# Mutating an antibody Fv against a bacterial glutaredoxin

The starting design was an antibody Fv set against a bacterial glutaredoxin, with both chains touching the target. All structures and outcomes here are model predictions that no experiment has checked.

Target: MTLQESDILVYTTKVCPYCHAAKGLLNQKGVKFKEIDVSDPVERLALIEKAKGRKTVPQIFIKSQHIGGYDDLKALDDRGELDPLLL

Starting Fv: VH: QVQLTESGPGLVAPSQSLSITCTVSGFYDDNYAVHWVRQPPGKGLEWLVVILWSGRAFYNSALKSRLSISKDNSKSQVFLKMNSLQTDDTAMYYCARYENTMYWGQGTTLTVSS VL: DIELTQSPATLSVTPGDSVSLSCRASQSVSFYLHWYQQKSHESPRLLIKYATESISGIPSRFSGSGSGTDFTLSINSVETEDFGMYFCQQVNQPPRTFGGGTKLEIK

Here is the predicted structure of the unmutated complex.
């Protein structure tokens, strides 16, 4: 079974230092992901609602589970909990 | 396969109400904002309203007194209502959604005439 | 409301010409400016987002420049398929107003 691009969503903006780090971590895992740009203020509001009030980017979703931002993704990886989600 | 499809009554008499439906499918993210834009024949584009997945909406203030927008998330449908129609409401009505680019429906024509 | 003034209203060119279309906003919209193409009987098509960003599937002859209040859409070597209407839209704040359009037509 191959993890599809649509299984991992990374919400980003034009100016987003931690977005680069989040994408880098996912690239190191060898997975495909869909980057969704929310630089538009209306799209940013829609993301905030989807992310249960989280206002920052990046926001990462894996198989519909809200992971959170880069720090949350990194924490999962540091605990060895990210790889099982990517299977 | 991304799709937006508008459906509406086509011809309506002045002073009556319009109801147009936008059906949305094929997007990766189901938590979406949908815009309505109209275009009178031979004229430019006018942004009308946006509705977020939650039902929160932001209206063009010039039309707010006559517009309402609602949605049914279980059917992936958005409903635009406009009251007190006049002949200058004759236009093509589009729904649109952004996901890295702007996806537009084909539009539905409303003609307001006796 | 933020007013967008597009110029010229009509631009008549021969295929192969390079052209520039102008959009001026009544107040700063930073980079929050989109460019659309609309051919007869078709829905608008997003060409350039956020003033300068390219979009997958749009020919590279289309490019955008500017920020703040003055924006330009450039078409390098116009092709016959490019004739039609071009609109700018500000997306900085509601209402998300459009310009009046520029018609690109064959000379």

Numbering is sequential along each chain. Binder residues are labelled heavy or light, and unlabelled ones belong to the target.

The heavy chain lay along the helix spanning Pro41 to Lys50 and reached the neighbouring strands, where heavy Asn100 hydrogen-bonded to the backbone of Glu35 and Asp37. The light chain covered Pro41 and the loop residues Lys14, Ser39 and Asp40. Each design was built on the current lead, initially this Fv.

## Heavy L52G + light Y50F + light R96T

In this variant, the predicted hold on the target was far weaker. Heavy Leu52 had rested against Leu45 and Glu49, light Tyr50 had hydrogen-bonded to the Asp40 backbone, and light Arg96 had formed a salt bridge with Asp40. The mutations removed the groups responsible, and no reliable pose emerged to show which mattered most.

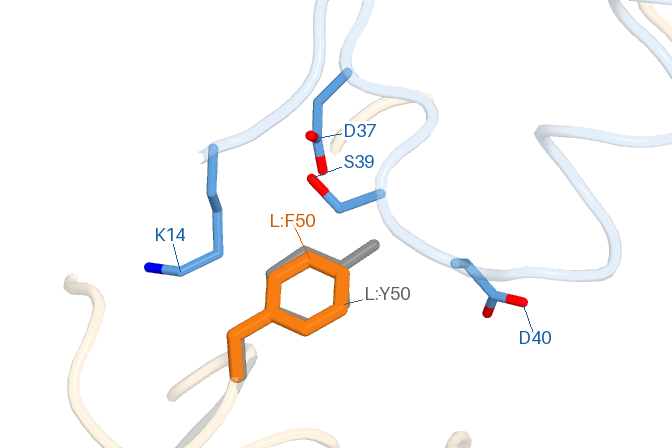
Light Y50F overlaid on the earlier pose near Lys14, Asp37, Ser39 and Asp40, with the old side chain gray, the new one orange and target residues blue. In every panel, a dashed line is a polar contact in that particular model; the discussion ignores those that don't recur across predictions.

## Heavy Y28F + heavy D29E

The computed verdict on this pair was neutral. Heavy Phe28 kept the contact with Lys34 but lost Ser6. The longer heavy Glu29 preserved the Tyr11 hydrogen bond and Lys50 salt bridge, so the chemistry changed little.

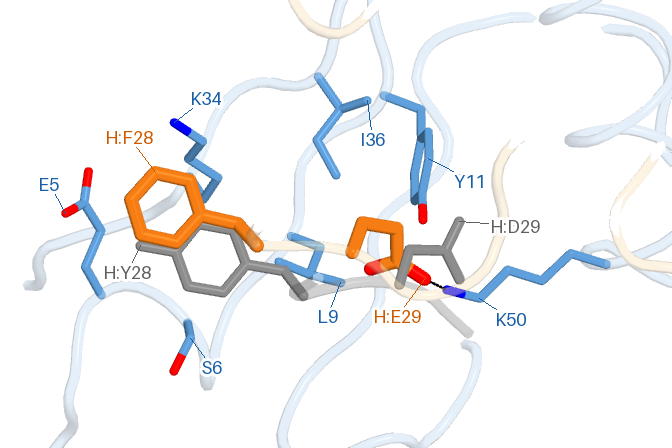
Heavy Y28F + D29E among Ser6, Tyr11, Lys34, Ile36 and Lys50.

## Heavy Y28F + heavy S54D

These mutations brought a decline in predicted binding, with no dependable pose. Heavy Ser54 had hydrogen-bonded to Glu49, which an aspartate would probably repel. Since heavy Y28F had just been tolerated, S54D was the likelier cause.

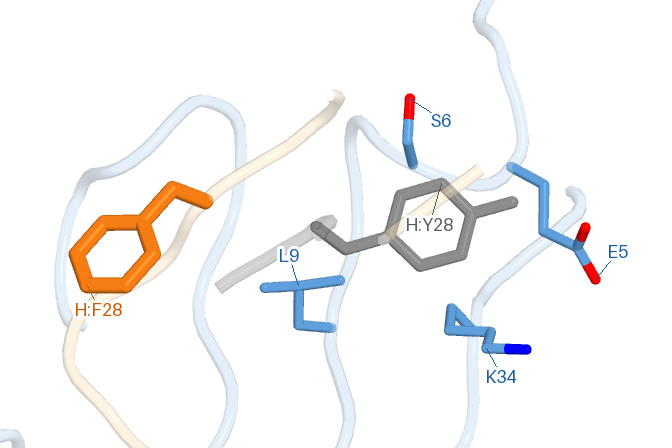
Heavy Y28F overlaid on the earlier pose near Ser6, Leu9 and Lys34.

## Heavy R56K + light F31Y + light R96T

With this set, the Fv was expected to bind far less avidly, and its placement was uncertain. The first two swaps were conservative: heavy Arg56 had only grazed the helix, and light Phe31 had leaned on Lys14. Suspicion fell on light Thr96, uncharged and probably too short to reach Asp40.

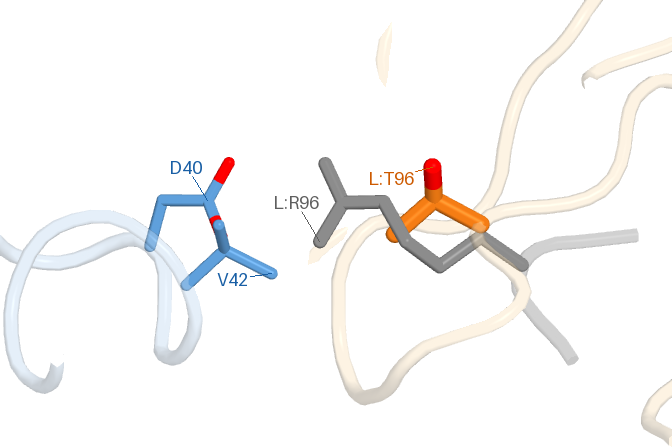
Light R96T beside Asp40 and Val42.

## Heavy Y28Q + heavy S54N

Against the current lead, this design likely lost on binding. Heavy Gln28 gave up the ring that had touched Ser6 and Lys34, while heavy Asn54 replaced the hydroxyl bonded to Glu49 with a bulkier amide. Without a trustworthy pose, either could have been responsible.

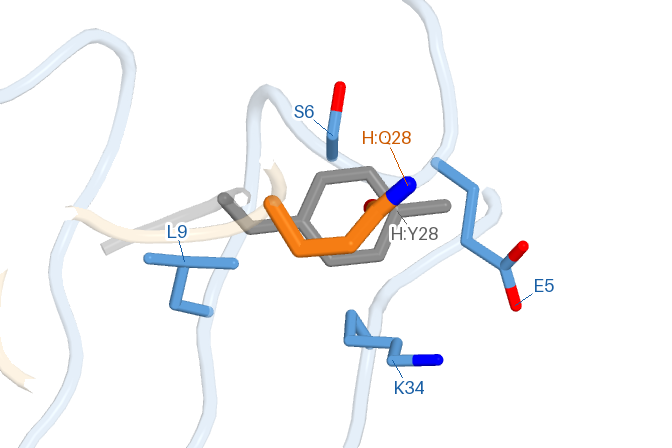
Heavy Y28Q near Ser6, Leu9 and Lys34.

## Heavy H35V + heavy N100F

Following these mutations, modelled binding was much weaker, and no pose was convincing. Heavy His35 had only brushed Val42 and Glu43, though it may have supported the loops. At heavy 100, phenylalanine put a large ring with no hydrogen-bonding groups where an amide had met the target's backbone.

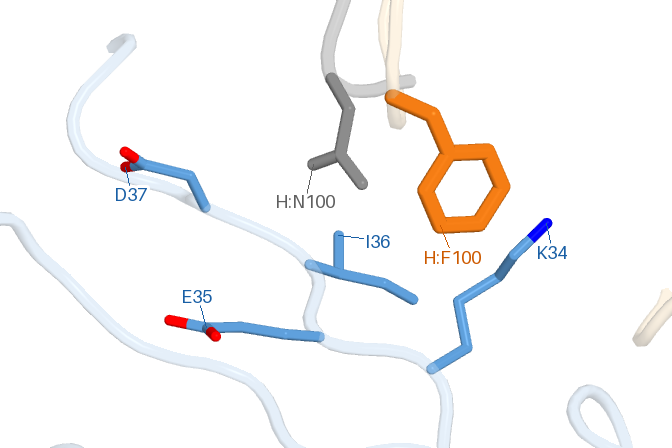
Heavy N100F beside Glu35, Ile36 and Asp37.

## Heavy N31I + heavy A33V + heavy E99Q

This variant's predicted grip was far stronger. Heavy Ile31 traded a hydrogen bond to the Ala46 backbone for contact with Tyr11, while staying against Lys50. Heavy Val33 settled onto Val42 and Glu43, which alanine had hardly reached. Heavy Gln99 made little contact but removed a negative charge near an acidic surface.

Better nonpolar packing and less repulsion were both plausible, though no mutation was tested alone. All three were carried forward in the new lead.

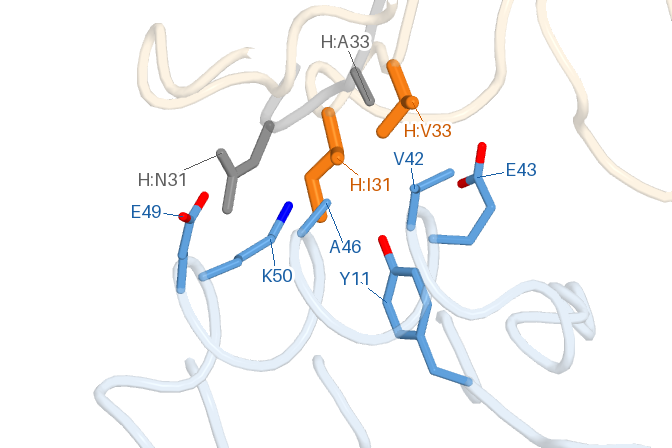
Heavy N31I + A33V against Tyr11, Val42, Glu43, Ala46 and Lys50.

## Light F31Y + light V91A + light P94A

The model's verdict here was a draw. Light Tyr31 met Lys14 as phenylalanine had, light 91 stayed on the fringe of Asp40 and Pro41, and light 94 still had no lasting contact. Tolerance of F31Y added to the earlier case against light R96T.

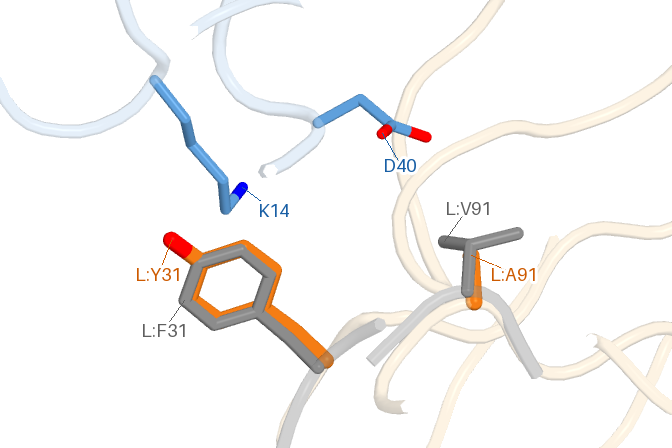
Light F31Y + V91A near Lys14 and Asp40.

## Light Y32A + light R96Q

These mutations left predicted binding about the same. Light Ala32 lost the contact with Pro41, and light Gln96 replaced the Asp40 salt bridge with a hydrogen bond. A long polar side chain apparently sufficed at light 96, even without a charge.

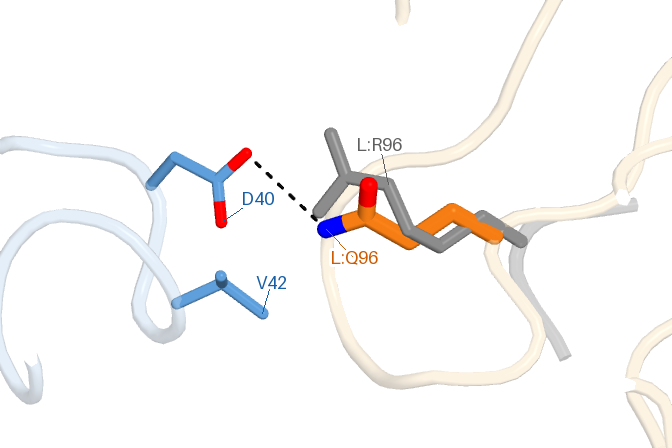
Light R96Q beside Asp40 and Val42.

## Light F31V + light Y32Q + light Y50W

With these three, the Fv was expected to bind much as before. Light Val31 let go of Lys14, and light Gln32 only skimmed Pro41. Light Trp50 still covered Ser39 and Asp40, but without tyrosine's hydrogen bonds. A new salt bridge from heavy Arg97 to Glu43 may have offset the losses.

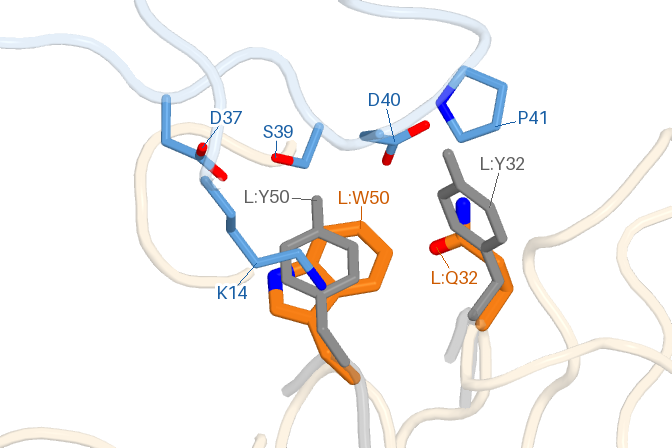
Light Y50W + Y32Q near Asp37, Ser39, Asp40 and Pro41.

## Heavy Q99L + light Y32F

Compared with the current lead, this pair likely won on binding. Heavy Leu99 nestled against Ile36, which glutamine had scarcely touched, and light Phe32 kept the Pro41 contact. Heavy Tyr28 gained contacts with Ser6 and Leu9, although hydrogen bonds from heavy 28 and 29 disappeared.

Covering the hydrophobic Ile36 seemed the best explanation, but it was not isolated. Both mutations were carried forward.

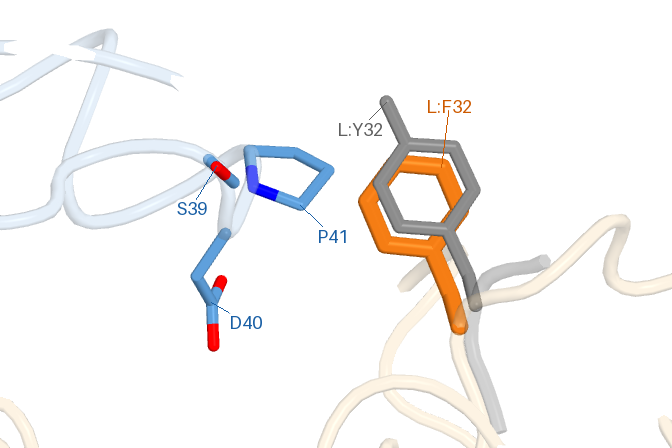
Light Y32F near Ser39, Asp40 and Pro41.

## Heavy Y98D + light K49Q + light Y50I

After these mutations, the Fv was predicted to bind far more weakly and could not be placed reliably. Both tyrosines had hydrogen-bonded to Asp37 and supplied broad ring contacts. Heavy Asp98 also put negative charge near Asp37 and Glu43, while light Gln49 removed a nearby positive one, probably worsening repulsion.

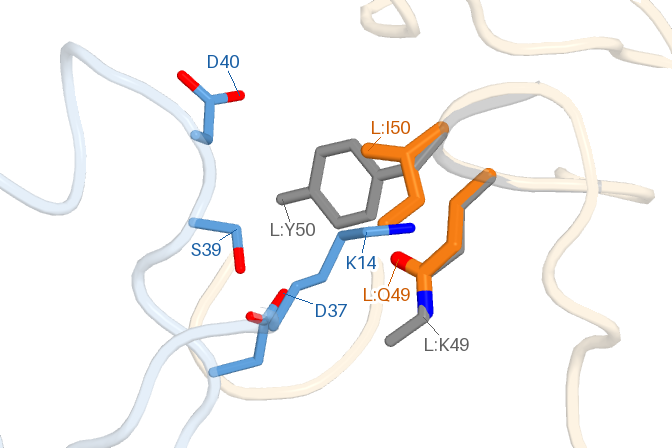
Light Y50I + K49Q overlaid on the earlier pose near Lys14, Asp37, Ser39 and Asp40.

## Heavy S54D + heavy N100L

In this variant, the modelled hold was far weaker, with no credible pose. Heavy Asp54 again threatened to repel Glu49, and heavy Leu100 could not reproduce asparagine's bonds to the Glu35 and Asp37 backbone. Either or both could explain the drop.

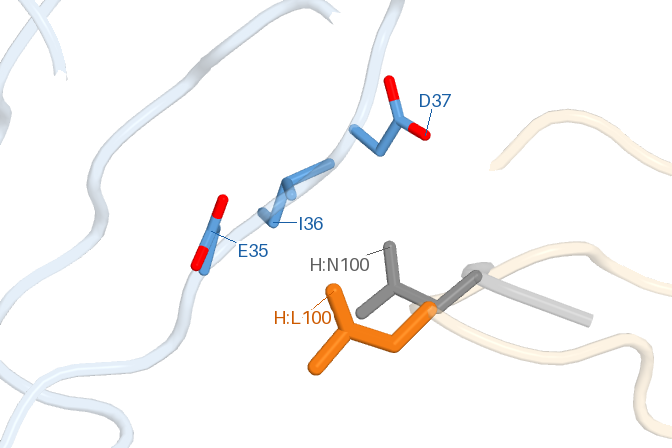
Heavy N100L beside Glu35, Ile36 and Asp37.

## Heavy Y28D + light F32W + light K49R

The predicted verdict was a loss. Heavy Tyr28 had touched Ser6, Leu9, Lys34 and Ile36, and aspartate held none of them. Light Trp32 added contact with Ser39 and light Arg49 pressed against Asp37, but these apparently did not make up for the missing ring. Heavy Leu52 also slipped off Leu45.

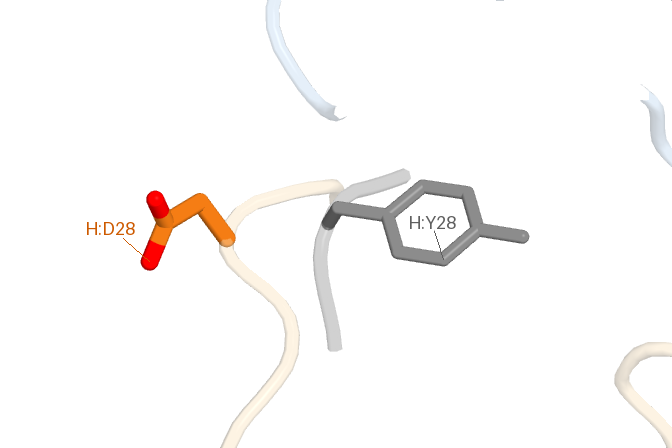
Heavy Y28D, with the old binder overlaid on the new pose and no target residue close enough to draw.

## Heavy D30I + heavy N100S

This pair made essentially no difference to computed binding. Heavy Ile30 exchanged a Lys50 salt bridge for contacts with Leu9, Tyr11 and Phe61, plus a backbone hydrogen bond to Tyr11. Heavy Ser100 lost its grip on the strand, and heavy Tyr98 lost Asp37. The gains may have balanced the losses, or a small residue at heavy 100 may be less disruptive than a bulky nonpolar one.

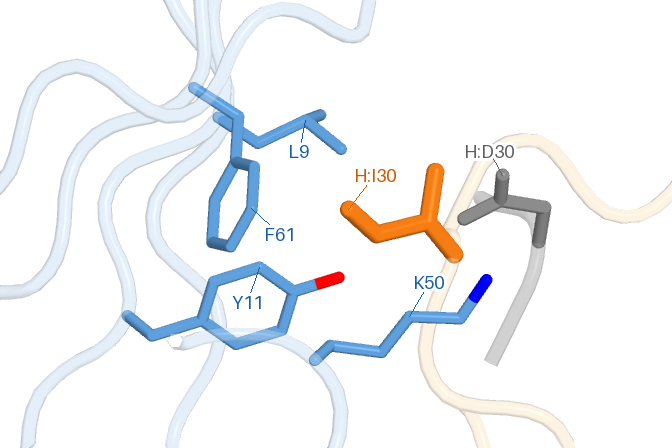
Heavy D30I near Leu9, Tyr11, Lys50 and Phe61.

## Heavy V33I + heavy L52D

With these mutations, the Fv was expected to bind much less avidly. Heavy Ile33 touched both Val42 and Glu43, but heavy Asp52 abandoned leucine's contacts with Leu45 and Ala46 and sat close to the like-charged Glu49. Heavy Phe58 lost Leu45 too. Repulsion and lost hydrophobic cover were the probable causes.

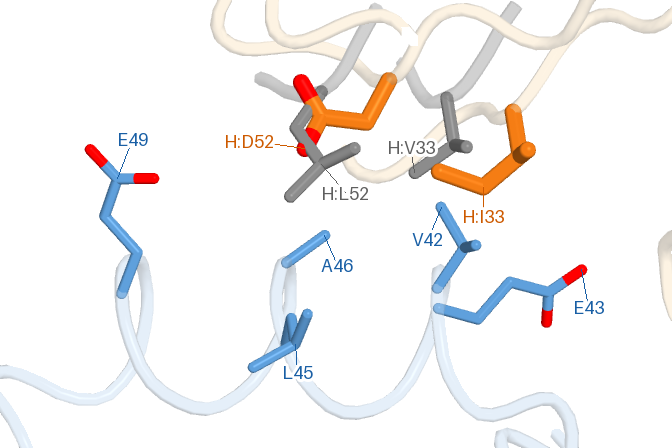
Heavy V33I + L52D near Val42, Glu43, Leu45, Ala46 and Glu49.

## The final design and what the target wants

The best design came from heavy Q99L + light Y32F and differed from the start by heavy N31I + A33V + E99L and light Y32F. Its predicted binding was far better than the starting Fv's, with moderate confidence in the interface.

Final Fv: VH: QVQLTESGPGLVAPSQSLSITCTVSGFYDDIYVVHWVRQPPGKGLEWLVVILWSGRAFYNSALKSRLSISKDNSKSQVFLKMNSLQTDDTAMYYCARYLNTMYWGQGTTLTVSS VL: DIELTQSPATLSVTPGDSVSLSCRASQSVSFFLHWYQQKSHESPRLLIKYATESISGIPSRFSGSGSGTDFTLSINSVETEDFGMYFCQQVNQPPRTFGGGTKLEIK

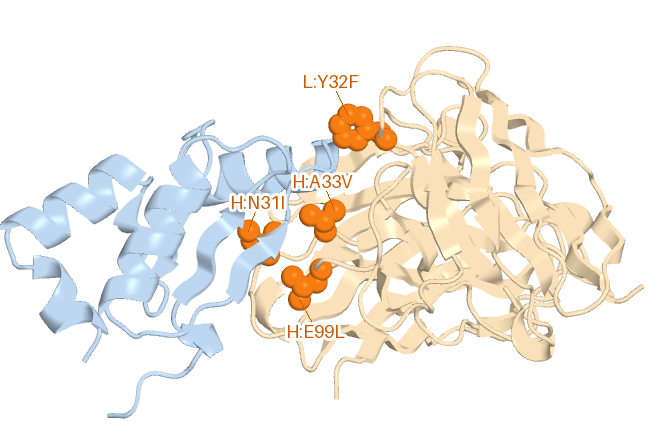
The final complex, with the target pale blue, the binder pale orange and side chains that differ from the start as orange spheres.

The predictions favored nonpolar heavy-chain contacts: Ile31 against Tyr11, Leu47 and Lys50, Val33 against Glu43, Leu52 against Leu45 and Ala46, Leu99 against Ile36, and an aromatic ring at heavy 28 over Leu9 and Lys34. Because mutations came in groups, each individual preference is an inference.

Around the acidic residues, the model favored hydrogen-bond donors: heavy Ser54 for Glu49, heavy Tyr98 for Asp37, and arginine or glutamine at light 96 for Asp40. Light 50 did best with tyrosine or tryptophan, and heavy 100 with a small polar residue. Light 31 and 32 were more forgiving.

The predictions argued against aspartate at heavy 28, 52, 54 or 98, glycine at heavy 52, bulky nonpolar residues at heavy 100, and threonine at light 96.